Questions and answers on a nanobody for the leucine-responsive regulatory protein

The target, from Pseudomonadota: MMSIDEVDRKLLARLKIDGRASVTTLSGVLGLARGTVQSRLTRLIEARVIKRFTVELNAPEAHDLVCAVMMIEVRGNTANSVQKALQRMPEITSLHRTCGVWDLVVEIETTNLVEFDGILARIRELPGVSNSETCPLLRQIG
The starting binder, a nanobody: EVQLVESGGGLVQAGGSLRLSCVASGIDFEKRLMAWYRQPPGNERDWVATIYLDRIEYADSVKGRFTVSRDNAKNTLYLQMNSLEPEDTATYYCWDFNKGIWGQGTLVTVSS

In silico complex, binder last:
């Protein structure tokens, strides 16, 4: 696995602010040679440290997504089968095993509340799911 | 344990009004995403409206005629239905998003 050094961290931090920053701009802002910036960017993309570039839209001018976190309790030895079923659902953007009362935590994104109801029902109907709690994610603060 | 109990259904003439109630127990109602759904006879369940904090969304078919409100002190969700039409005939259900729990439903019949 590629390690990330301080130069990489500064480069990534600037790209989080301005994902369209040119090599020239990054070189100037960070005080780095253009060749260094180019080499580091290529390496970070090829190693998939940078997974993709995307856009962030204002909620009033964009189709609002319904986002939620769902905690899931599973019975006995069914965690692997439930996990595999969840991995096949495109609306699930994140899946983690956890420790404590809950066994799995998922993040879910859909386009409206009706579709969201359908996904929750599908998850709750999976064999082995014994309990769940879903928390909608409201306005993003940070 | 979360329970939802709907009431207020009945027979009403077209153009009339009816107010449905959904009493919740076992939850802090203020923090829940709640919805009204309806199931017309012989048809699938249709979304009617959703309330979450100060945000309310309505299905196009009921906008301007139905109003959702809640009384957090009484743990009660309301659906005020005005200008009722025969097409509004259905069993109306209250729904709690966080646990995915439905009430038993209350029947509304709108006669022409």

The target is the leucine-responsive regulatory protein, a bacterial transcription regulator. Binder residues are numbered sequentially along the chain shown. The site includes a helix with L113, V114, F116, D117, L120, A121 and R124, strand residues V66, S132, E133, T134 and P136, and loop residues A62, H63, D64, L65, T111, N112 and L138. It is largely greasy, with charges at D117, R124 and E133. Every structure and outcome below comes from a computer model; nothing is measured. For the starting design, the model finds no reliable placement on the target.

Q: In the starting design, what do three mutations do together: R to Y at position 32 in CDR1, R to G at 55 in CDR2, and F to I at 97 in CDR3?

A: This design underperforms the starting one in silico, so the start remains the best design so far. Neither version has a dependable pose, so no contacts can be compared and the cause stays open. The mutations remove two positive charges and an aromatic ring, but which change matters cannot be told.

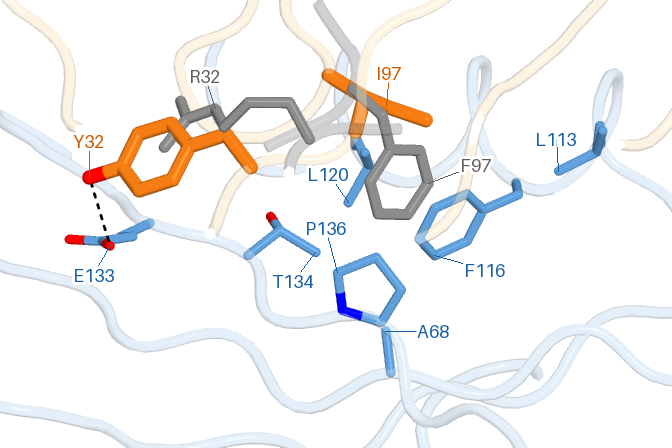
Close-up of F to I at position 97 and R to Y at position 32, with old side chains gray, new ones orange, and target residues including L113, F116 and P136 blue. Dashes in these pictures mark polar contacts in a single prediction; the text follows the consensus of the predictions, so the two can differ.

Q: What does one mutation in CDR3, G to K at position 100, do?

A: It underperforms the best design so far in silico and is set aside. Lysine puts a long, positively charged side chain where glycine has none. Because this is a single mutation, the drop belongs to it, but without a trustworthy pose the contacts cannot say why.

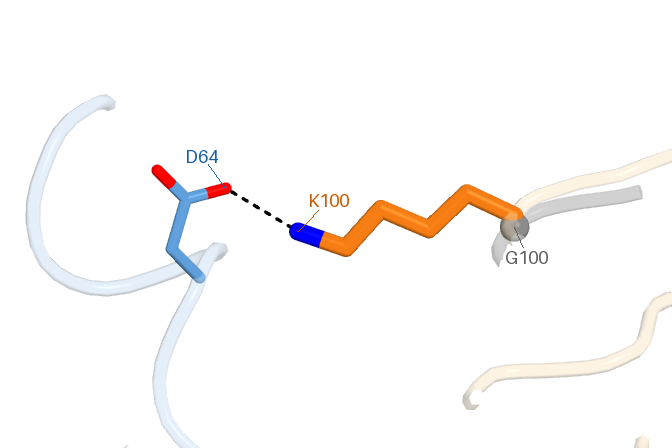
Close-up of G to K at position 100, with the old binder laid onto the new pose and the target's D64 drawn.

Q: What if three neighbors in CDR3 change at once: F to S at position 97, N to Q at 98, and K to R at 99?

A: This design performs about level with the best design so far in silico, and the best stays as it was. K to R keeps the positive charge and N to Q keeps a polar amide, while F to S gives up a large greasy ring. With no clear pose on either side, the near-tie has no structural explanation.

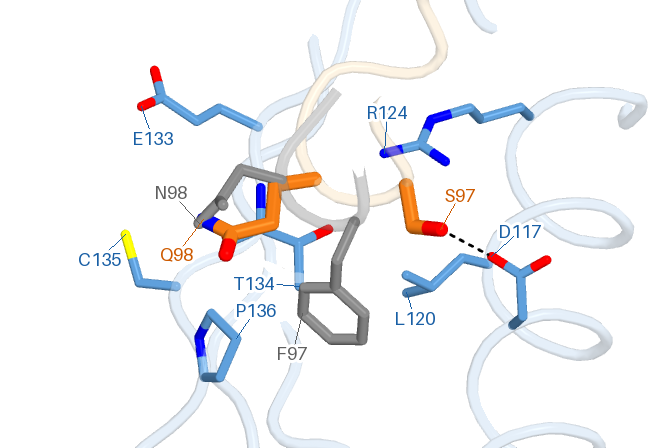
Close-up of N to Q at position 98 and F to S at position 97, near the target's D117, R124, E133 and T134.

Q: What happens with L to F at position 53 in CDR2, W to R at 95 in CDR3, and F to M at 97 in CDR3?

A: This design outperforms the previous best in silico and becomes the best design so far. It also has contacts that can be read. F53 rests against the target's L138, R95 forms a salt bridge with D117 despite the like charge of R124 nearby, and M97 lies against F116 and D117. Pairing arginine with an acidic residue probably helps, but the three mutations arrive together and none can claim the gain.

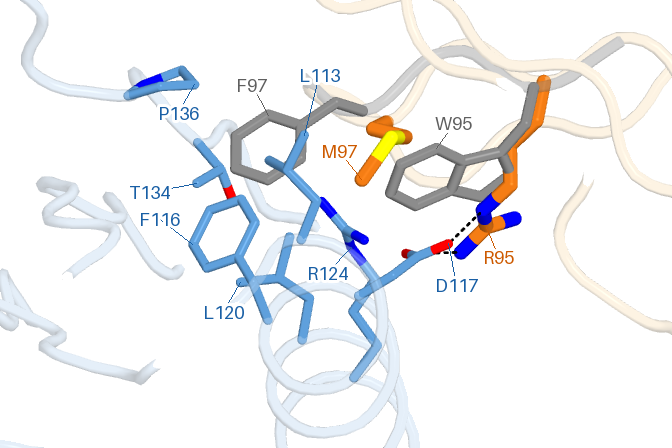
Close-up of F to M at position 97 and W to R at position 95, near the target's F116, D117 and R124.

Q: Building on that, what do T to V at position 50 and E to R at 57, both in CDR2, do alongside R to I at 95 in CDR3?

A: The trio underperforms the best design so far in silico and is not kept. Before the change, T50 and E57 both touch the target's L113, and R95 holds its salt bridge with D117. Afterward no reliable pose remains. Isoleucine has no charge to offer D117, which may be part of the loss.

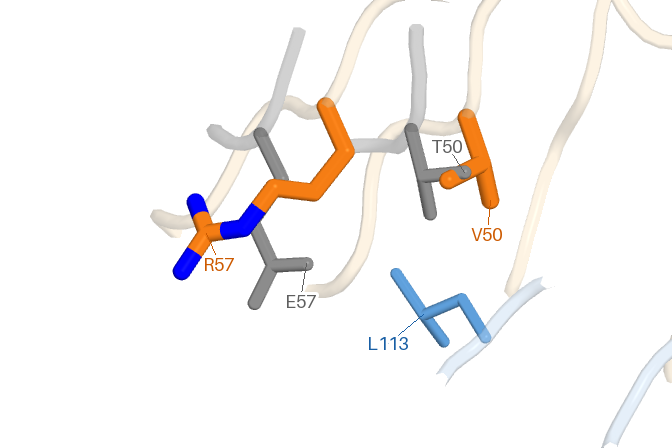
Close-up of E to R at position 57 and T to V at position 50, near the target's L113.

Q: What about F to I at position 29 in CDR1, R to W at 95 in CDR3, and M to F at 97 in CDR3?

A: This design also underperforms the best so far in silico, and the best stands. F29 has no lasting contact with the target to lose. R95 and M97 do, at D117 and F116, and the new version has no firm pose to replace them. Tryptophan cannot form the salt bridge to D117, a likely but unisolated cost.

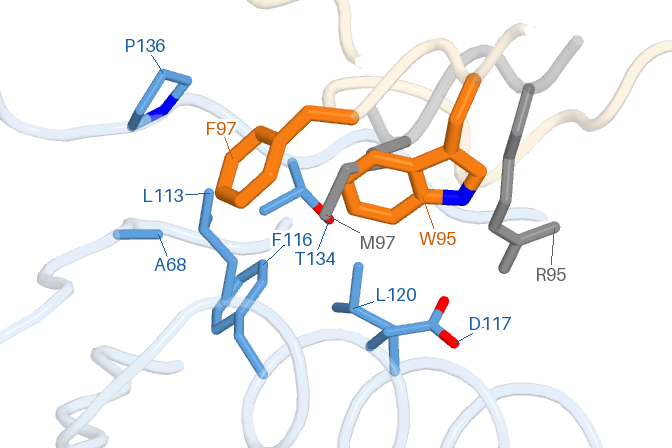
Close-up of M to F at position 97 and R to W at position 95, near the target's F116, D117 and P136.

Q: And L to F at position 33 in CDR1, T to Q at 50 in CDR2, and K to Q at 99 in CDR3?

A: In silico, it underperforms the best design so far and is dropped. L33 had been nestled against the target's F116 and P136, T50 against L113, and K99 had been bonded to N131 and E133. No confident pose survives the change. The bulkier phenylalanine may fit poorly where leucine sat, though any of the three could be responsible.

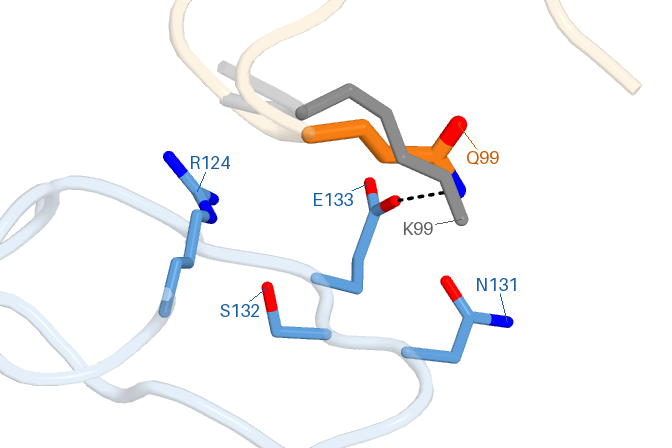
Close-up of K to Q at position 99, near the target's R124, N131, S132 and E133.

Q: How does the design respond to L to R at position 33 in CDR1, with N to H at 98 and G to D at 100 in CDR3?

A: It underperforms by a wide margin in silico, and the best design so far is unchanged. L33 sits on greasy F116 and P136, while N98 hydrogen-bonds through its backbone to R124 and through both backbone and side chain to the backbone of T134. The variant has no dependable pose. Placing a charged arginine against a greasy patch is a plausible reason, but the mutations are not separated.

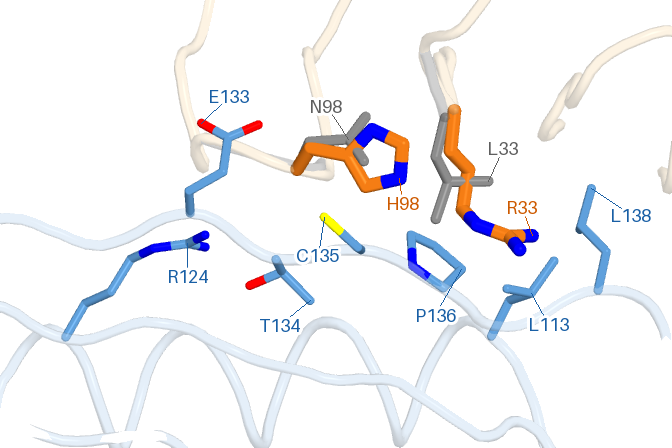
Close-up of N to H at position 98 and L to R at position 33, with the variant laid onto the earlier design's pose, near the target's R124, T134 and P136.

Q: What do Y to F at position 52 and E to L at 57 in CDR2 do, together with K to P at 99 in CDR3?

A: They underperform badly in silico, and the design is set aside. Y52 had been in contact with the target's L113 and L138, E57 with L113, and K99 with N131 and E133. The new version loses any reliable pose. The contacts do not show which change does the damage.

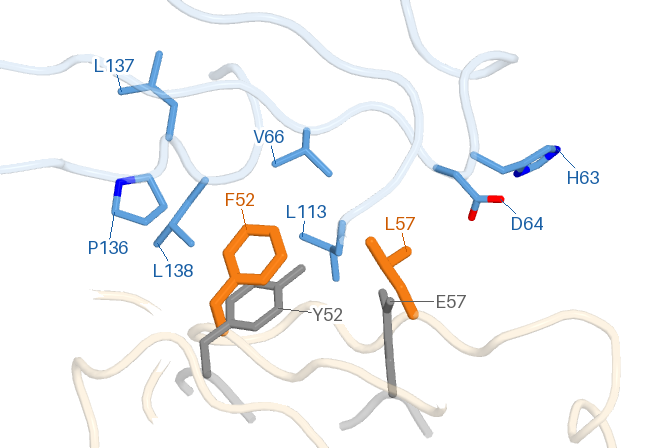
Close-up of Y to F at position 52 and E to L at position 57, near the target's L113, P136 and L138.

Q: What does a single mutation in CDR2, T to G at position 50, do?

A: It outperforms the previous best by a wide margin in silico and becomes the best design so far. The direct contact with the target's L113 shrinks to almost nothing, yet others appear: W47 now lies against L113, Y52 reaches P136, and the R55 side chain hydrogen-bonds to the backbone of L65. Removing bulk at 50 probably lets its neighbors settle closer. As the only mutation, it earns the credit.

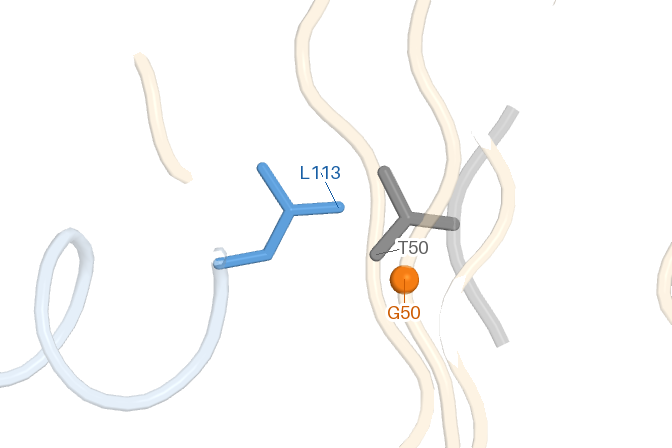
Close-up of T to G at position 50, near the target's L113.

Q: With G50 in place, what do R to G at position 32 in CDR1, Y to V at 52 in CDR2, and K to G at 99 in CDR3 do?

A: The design outperforms the previous best in silico and is carried forward. Oddly, it gives up two salt bridges with the target's E133, from R32 and K99. V52 keeps L113 and P136 but lets go of L138. In exchange, R55 also lies against V66, and N98 gains a hydrogen bond to E133 while losing a backbone pairing with T134. The contacts do not fully explain the gain, and the three mutations share it.

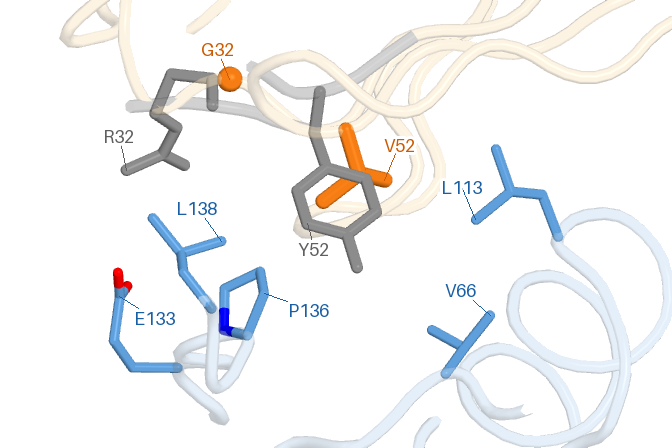
Close-up of Y to V at position 52 and R to G at position 32, near the target's L113, E133, P136 and L138.

Q: What if G becomes L at position 50 and F becomes Y at 53, both in CDR2, while G becomes A at 99 in CDR3?

A: This design falls far short of the best so far in silico, and the best is kept. L50 actually gains contact with the target's L113 and V114, and Y53 still touches L138. However, R55 loses V66, E57 loses N112, and N98 loses its hydrogen bond to E133. Leucine's bulk at 50 may disturb its surroundings, though the other two mutations could contribute.

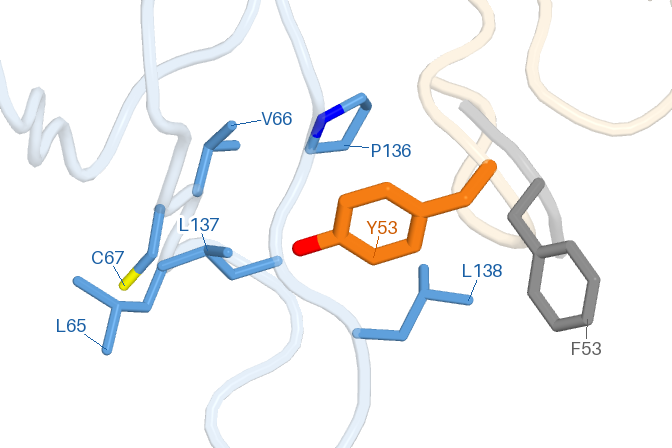
Close-up of F to Y at position 53, near the target's V66, P136 and L138.

Q: What do L to Y at position 33 in CDR1, and G to S at 50 and R to L at 55 in CDR2, do?

A: They underperform heavily in silico and are not adopted. L33 had been resting on the target's T134 and P136, and R55 on V66 and L113 while bonding to the backbone of L65. The variant has no trustworthy pose. Leucine at 55 cannot make that hydrogen bond, one probable loss among three changes.

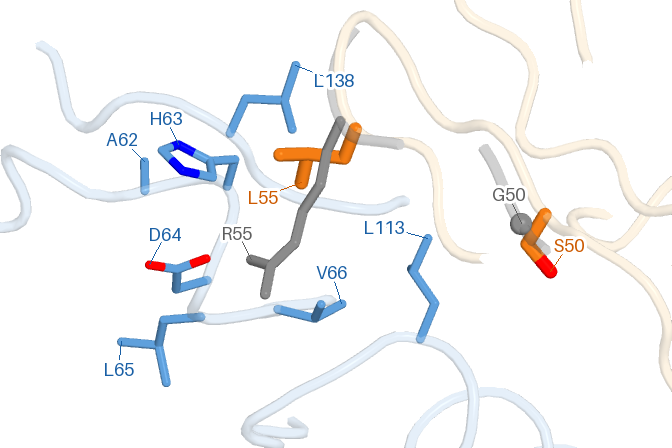
Close-up of R to L at position 55 and G to S at position 50, near the target's L65, V66 and L113.

Q: And V to Y at position 52 and F to R at 53 in CDR2, with R to W at 95 in CDR3?

A: Again the design underperforms by a wide margin in silico, leaving the best in place. Y52 gains much: contact with the target's V66 and L138, plus hydrogen bonds to the backbone of C67 and L137. R53 still touches L138. But W95 keeps only a hydrogen bond and contact with D117, without the salt bridge, and N98 loses E133. Losing the charge pairing may outweigh the gains, so more contacts need not mean a better prediction.

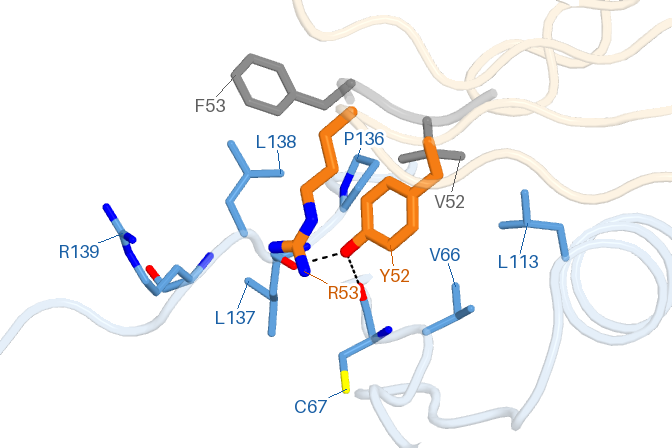
Close-up of V to Y at position 52 and F to R at position 53, near the target's V66, C67, L137 and L138.

Q: What about R to Q at position 55 in CDR2, with R to H at 95 and N to W at 98 in CDR3?

A: It underperforms the best design so far by a wide margin in silico and is set aside. Q55 keeps only a faint touch on the target's L113, and H95 has a hydrogen bond to D117 but no salt bridge. W98 keeps backbone bonds to R124 and T134 and lies against E133 and T134, but the side-chain hydrogen bonds of N98 are gone. Tryptophan is large and offers less hydrogen bonding than asparagine, a likely but unisolated cost.

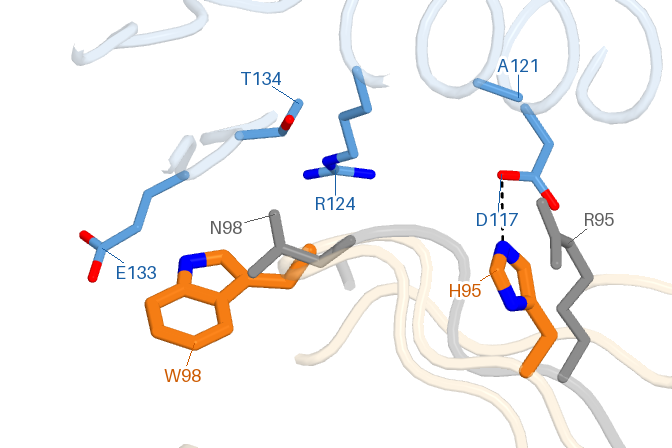
Close-up of N to W at position 98 and R to H at position 95, near the target's D117, R124, E133 and T134.

The overall best is the design with G32, G50, V52, F53, R95, M97 and G99, which far outperforms the start in silico and has a confidently predicted interface: EVQLVESGGGLVQAGGSLRLSCVASGIDFEKGLMAWYRQPPGNERDWVAGIVFDRIEYADSVKGRFTVSRDNAKNTLYLQMNSLEPEDTATYYCRDMNGGIWGQGTLVTVSS

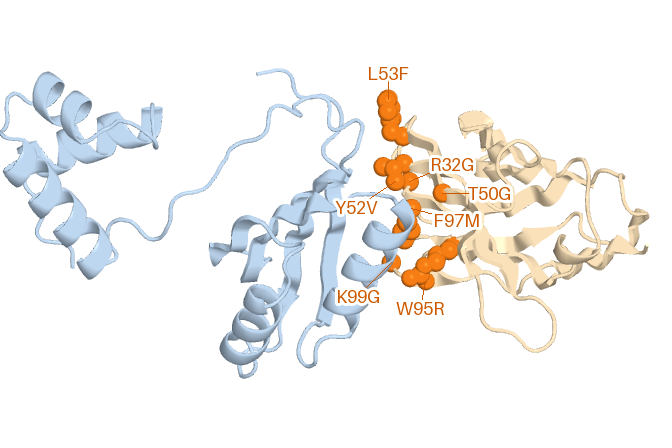
The whole final complex, with the target pale blue, the binder pale orange, and the side chains that differ from the start shown as orange spheres.

Q: What does this target want from a binder?

A: The predictions favor a greasy core edged with a few well-placed polar contacts. Position 33 favors leucine against T134 and P136; F, R and Y there all appear in losing designs. Position 50 favors glycine, the best-supported lesson because T to G was tested alone; V, Q, L and S all sit in weaker predictions. Nearby, W47 covers L113 and V114, V52 covers L113 and P136, and F53 meets L138. Tyrosine or arginine at 53 still touches L138, but in designs that do worse.

Charge matters in particular places. Position 95 favors arginine for D117, where I, W and H each come with a loss. Position 55 favors arginine, which bonds to the backbone of L65, and 57 favors glutamate beside N112 and L113. Position 98 favors asparagine, bonding to R124, E133 and T134; M97 adds contact with D117 and a backbone bond to R124. Salt bridges to E133 from 32 and 99 seem dispensable, since glycine at both belongs to the best design. The predictions advise against bulk at 50, charge at 33, and K or D at 100. Most of these lessons come from mutations made together, so they are leads to test, not settled rules, and whether any of these designs really binds is unknown.